Biochemist: A phenylalanine on a target loop sits amid the nanobody's starting contacts. The target is a formamidopyrimidine-DNA glycosylase catalytic domain-containing protein from Chitinophagales, possibly just one domain of it: MPEGPSILHLRSELLPFKNKIVKKAGGYGPMPTKWINGKRLLDISTWGKHLLLVFPNGTVRVHLGLFGEVIINERKKINRSFFLEFAKDEINGYVVGAEKLKASPEEVYDWRVDILSKDFDADYIKI

The starting nanobody, numbered sequentially rather than by an antibody scheme, is: QVQLVESGGGLVQAGGSLRLSCAASGSIFEILVAGWYRQAPGKQRELVAAISVLDRIKYADSVKGRFTISRDNAKNTVYLQMNSLKPGDTAVYYCNLLVQIERREPEYWGQGTQVTVSS

The two are predicted to dock like this:
Amino acid sequence: MPEGPSILHLRSELLPFKNKIVKKAGGYGPMPTKWINGKRLLDISTWGKHLLLVFPNGTVRVHLGLFGEVIINERKKINRSFFLEFAKDEINGYVVGAEKLKASPEEVYDWRVDILSKDFDADYIKI
Amino acid sequence: QVQLVESGGGLVQAGGSLRLSCAASGSIFEILVAGWYRQAPGKQRELVAAISVLDRIKYADSVKGRFTISRDNAKNTVYLQMNSLKPGDTAVYYCNLLVQIERREPEYWGQGTQVTVSS
């Protein structure tokens, strides 16, 4: 586990993308991504060690796990697990898990409660 | 399409050594993360060691200095060298691989191999 509040720092680095339109989403991960194309990134939040990317028609939960990295405007030699490409910039996730949650921002609260009841440890509650 | 073949478990006296192997068969592009987990009777499955495609390694505190994870990319095989074994290391050990195949990143688990350390 990386030391320090790396997920909160990542959120702050990603805030400039709030309200920008995703031109293309993709990646080698199992989550279908076409539903994100053409959508505005409405909000970026965190919950425990999870990054939440909120769109009008769903929320992407990104989990970095032990070795995940999310980097801006830079590509490594391996294939991206998940990515968002904007007009001039891109967000690239490597060795990350990504999944689609709930259809609207109003439902994100219920998702957070569900995660606490299943697999979340006490440290994630302190978001 | 991908099968994991685990080997190397068994019965060993305290202080002894075992080497676990996990070979991935099938066409894969890359092993992104390889890990060994263990589960003792009545306990939760816990991480023992993991290694990433970029050679970053993590060990459980209880095995640091005694266990070594490594990989051989040419053989798509991951190893766990277990030295100075203790009765508390007795568990079923599971190999876990996160791989890239074509345009997917599936996760695979082995069936588990028993390691029993007698005092």

Structural biologist: That is target F67, met by binder V33, A50, S52 and R56, while CDR3 reaches target Y28. Every structure and effect here comes from computational prediction, not measurement. Each variant is compared with the baseline, the best design so far.

Biochemist: If we introduce F29->L in CDR1, should we expect the binder to improve?

Structural biologist: No, expect a decline. F29 only grazes target N79, yet with leucine the complex cannot be placed reliably. So faint a contact doesn't explain the loss.

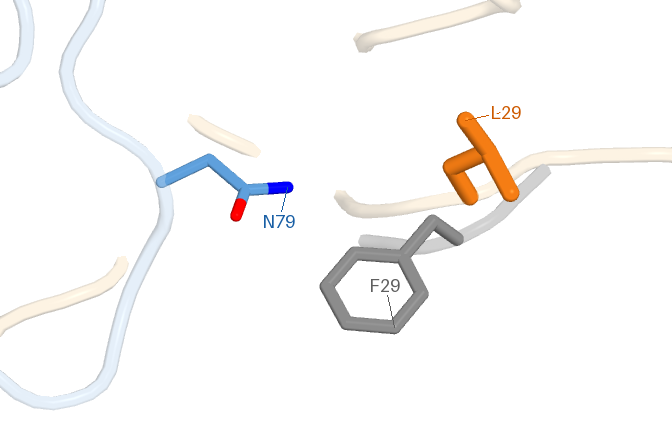
F29->L near target N79, with the old side chain gray, the new one orange and target residues blue. The close-ups each come from a single predicted structure, whose polar contacts are dashed; the description keeps to bonds found in a majority of the models.

Biochemist: Is binding diminished in the V53->A variant?

Structural biologist: No, it is predicted to be enhanced. Alanine keeps this CDR2 position against target I78, and binder L54 now reaches I78 too. The smaller side chain may let the loop settle closer. This becomes the baseline.

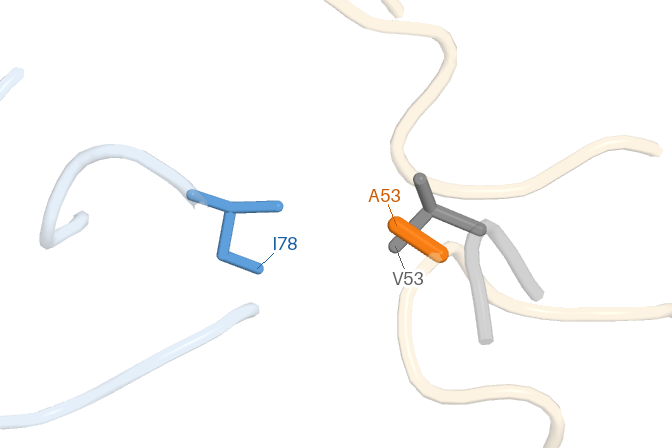
V53->A beside target I78.

Biochemist: Any binding benefit from I57->L?

Structural biologist: No predicted benefit, no harm. Both isomers merely brush target F67 from CDR2, so their branching probably matters little. We keep I57.

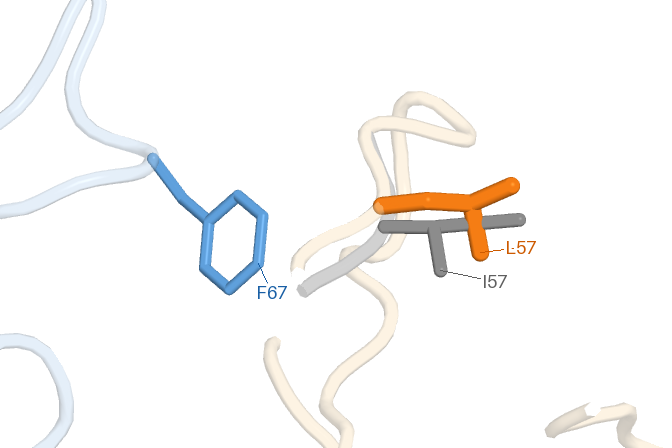
I57->L near target F67.

Biochemist: Consider R56->Y. Does it raise, lower or preserve binding?

Structural biologist: It lowers predicted binding sharply. In CDR2, R56 lies against target F67 and forms a salt bridge with E69. Tyrosine lacks the charge for that pairing, and no dependable pose emerges.

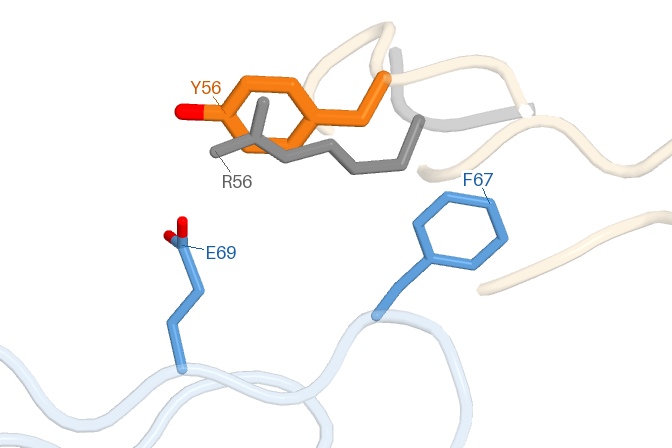
R56->Y with target F67 and E69.

Biochemist: Weaker or stronger: the binder with F29->Q?

Structural biologist: Stronger, by prediction. In this baseline F29 has no consistent contact, whereas glutamine rests against target Y28. Given the leucine result, its flexible, polar side chain may matter more than simply removing the ring. Q29 joins A53 in the baseline.

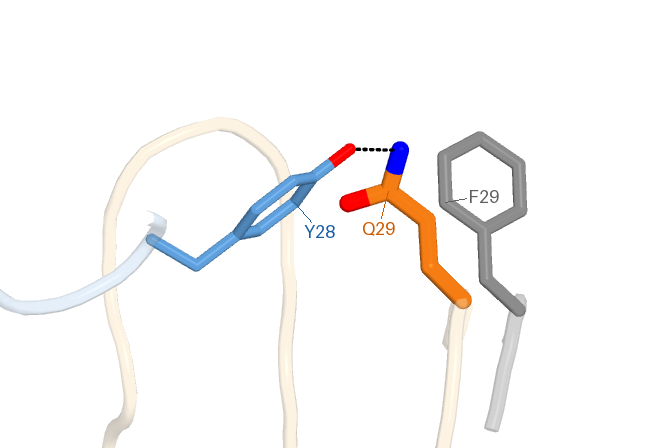
F29->Q beside target Y28.

Biochemist: Should we expect L54->I to improve the binder?

Structural biologist: No, expect a steep decline. L54, in CDR2, nestles among target E69, K76, I78 and Y94, and with isoleucine the placement becomes uncertain. Both are hydrophobic, so branching next to the backbone probably fits badly.

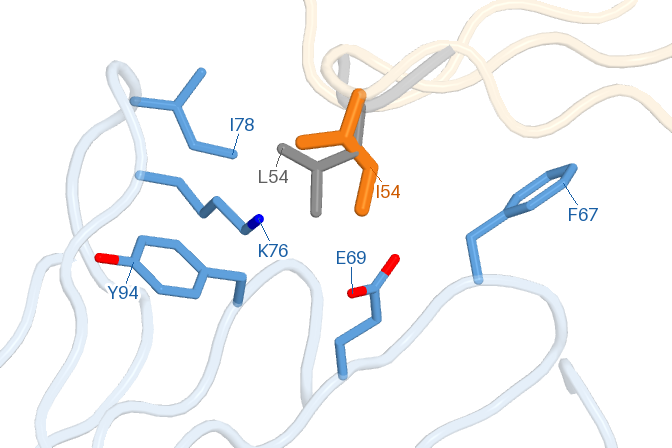
L54->I laid onto the earlier design's pose, with target F67, E69, K76, I78 and Y94.

Biochemist: Does R56->G diminish binding?

Structural biologist: Yes, greatly, in the prediction. Glycine has nothing to lay against target F67 or pair with E69, and it may loosen the loop. The complex has no reliable arrangement.

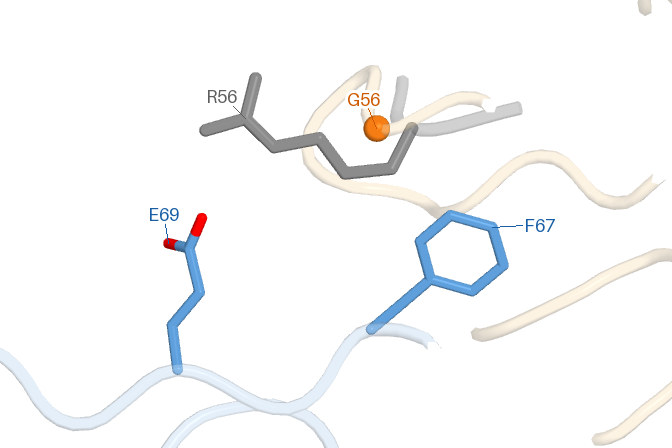
R56->G with target F67 and E69.

Biochemist: Any benefit from L54->N?

Structural biologist: None; it's a large predicted liability, leaving no trustworthy pose. Asparagine roughly resembles leucine in shape but brings a polar amide toward target I78 and Y94. Taken with isoleucine, this suggests the spot needs both leucine's shape and its hydrophobicity.

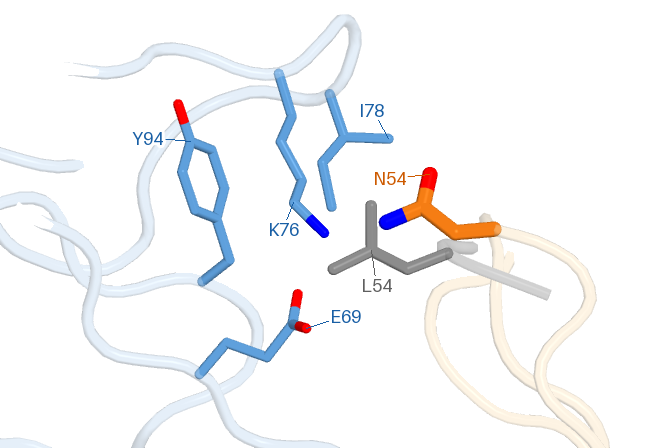
L54->N among target E69, K76, I78 and Y94.

Biochemist: Consider S52->T. Is binding raised, lowered or preserved?

Structural biologist: Lowered substantially, the prediction says. S52 sits against target F67 in CDR2, and with threonine the binder finds no convincing position. The extra methyl may crowd the ring or disturb the loop.

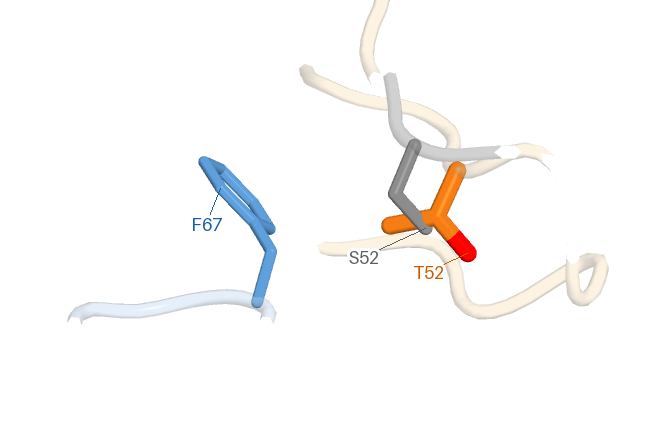
S52->T beside target F67.

Biochemist: Weaker or stronger with R104->Y?

Structural biologist: Neither, as modelled. In CDR3, R104 makes a backbone-to-backbone hydrogen bond with target Y28, while tyrosine holds no lasting contact. That bond appears dispensable, but nothing is gained, so R104 stays.

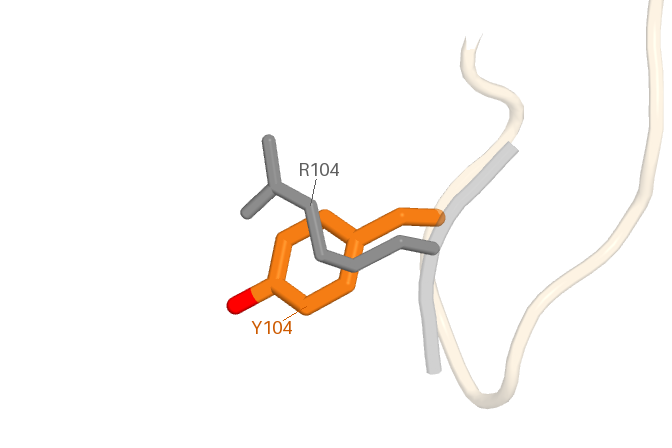
R104->Y, with the old binder laid onto the new pose and no target residue close enough to draw.

Biochemist: If we introduce R56->L, should the binder improve?

Structural biologist: No, expect a decline, though a smaller one than with tyrosine or glycine. Leucine retains the contact with target F67 but loses the E69 salt bridge. Together, these variants suggest that arginine contributes both a well-fitting nonpolar stem and a positive tip.

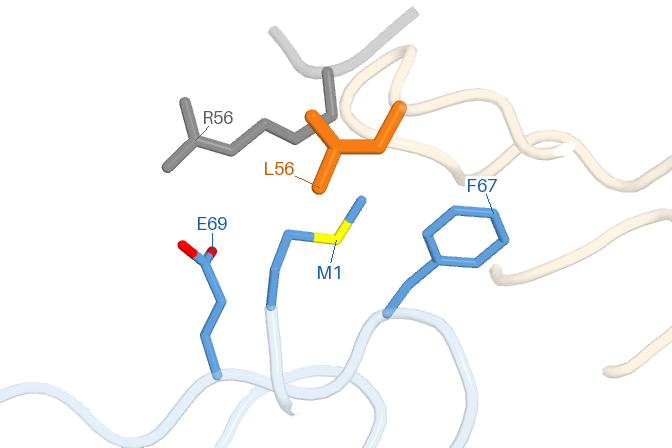
R56->L with target M1, F67 and E69.

Biochemist: Is binding diminished in the V33->Y variant?

Structural biologist: Yes, the predicted drop is large. V33 in CDR1 presses on target F67, and tyrosine leaves the pose unresolved. Its ring is probably too bulky for the space.

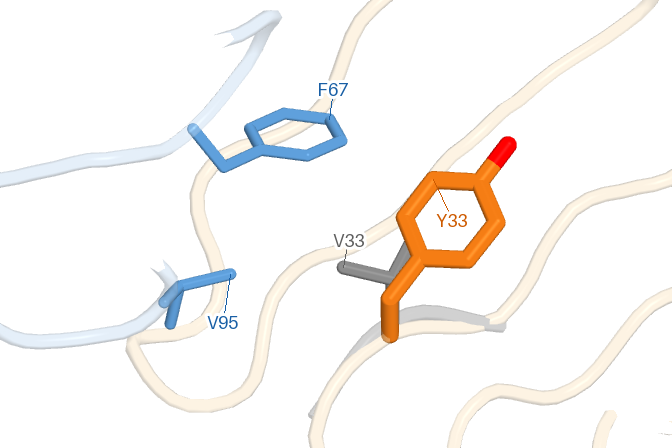
V33->Y laid onto the earlier design's pose, with target F67 and V95.

Biochemist: Any benefit from V33->P?

Structural biologist: None. It's a major predicted liability, again without a credible pose. Proline is near valine in size, but it restricts the backbone and removes an amide hydrogen. The contact with target F67 may depend on backbone geometry as well as size.

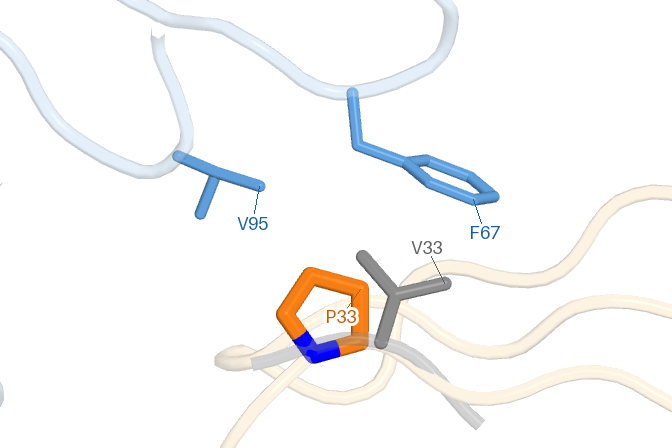
V33->P laid onto the earlier design's pose, with target F67 and V95.

Biochemist: Consider E105->M in CDR3. Does it raise, lower or preserve binding?

Structural biologist: It raises predicted binding. Glutamate touches target Y28, G29 and S81, hydrogen bonding to S81; methionine keeps only Y28. Binder L32 gains contact with Y28, while Q100 loses its hydrogen bond to target N79, and R56 comes near the like-charged target K76. Nonpolar packing around Y28 seems to outweigh those costs. M105 enters the baseline.

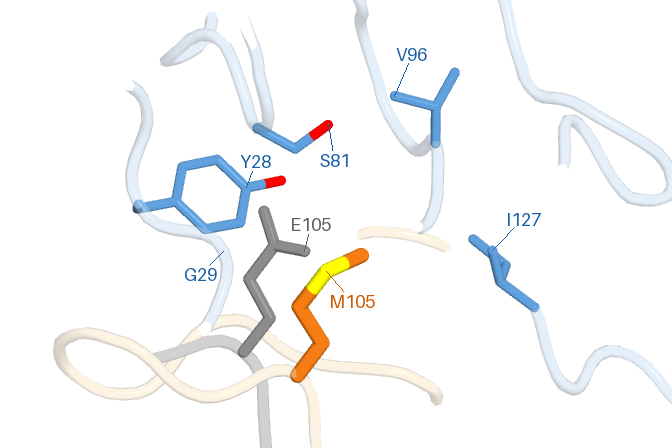
E105->M with target Y28, G29, S81, V96 and I127.

Biochemist: Weaker or stronger: the binder with A53->Y?

Structural biologist: Much weaker, by prediction. Tyrosine keeps target I78 and reaches V95, and binder Q100 meets target N79. But the binder shifts, and L54 loses target K76, I78 and Y94. As alanine also outperforms valine, bulk here probably keeps L54 from its seat.

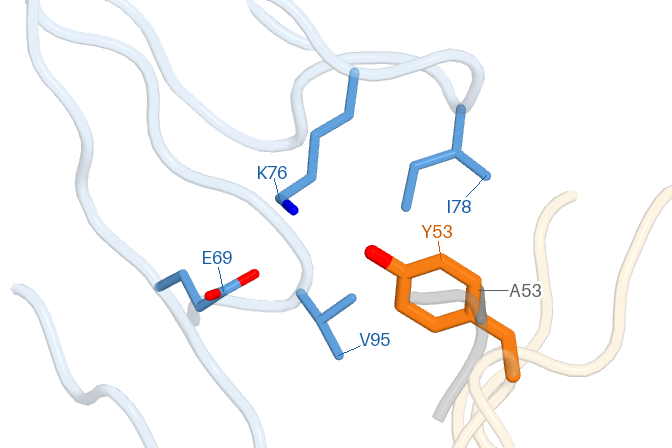
A53->Y with target E69, K76, I78 and V95.

Biochemist: Should we expect an improvement from L97->Y?

Structural biologist: No, expect no meaningful change. Neither side chain at this CDR3 position engages the target consistently, so L97 stays.

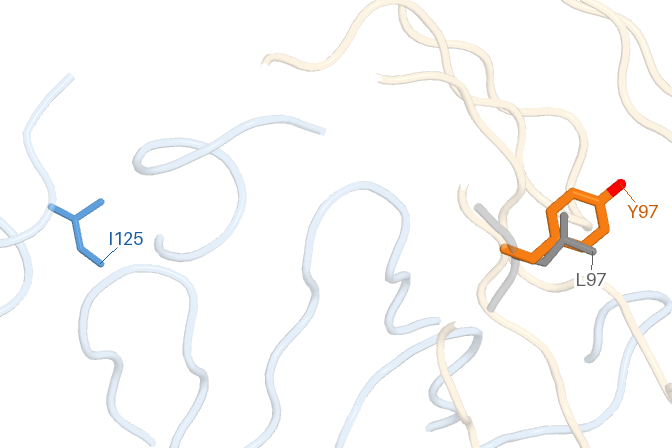
L97->Y near target I125.

Biochemist: Which design comes out best?

Structural biologist: The one carrying the mutations F29->Q, V53->A and E105->M. It is predicted to bind far better than the start, with a confidently modelled interface: QVQLVESGGGLVQAGGSLRLSCAASGSIQEILVAGWYRQAPGKQRELVAAISALDRIKYADSVKGRFTISRDNAKNTVYLQMNSLKPGDTAVYYCNLLVQIERRMPEYWGQGTQVTVSS

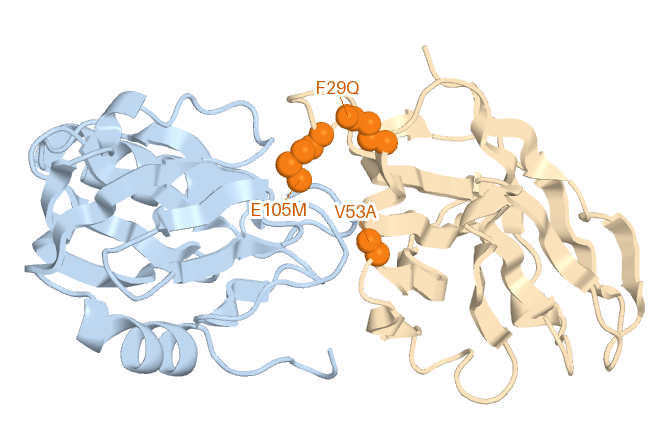
The final complex, with the target pale blue, the binder pale orange and the side chains that differ from the start as orange spheres.

Biochemist: What does this target want from a binder?

Structural biologist: The predictions favor compact side chains around target F67, namely V33, A50 and S52, with R56 lying against the ring and pairing with target E69. They favor a small residue at binder position 53, and leucine at 54 against target K76, I78 and Y94.

Target Y28, contacted by binder L32, Q100, R103 and M105, appears to prefer methionine to glutamate at 105. Glutamine is favored at binder position 29, although its Y28 contact is not evident in the final model. The substitutions at 57, 97 and 104 make little difference.

The changes to avoid are extra bulk at 33, 52 or 53, proline at 33, leucine at 29, isoleucine or asparagine at 54, and loss of the positive charge at 56.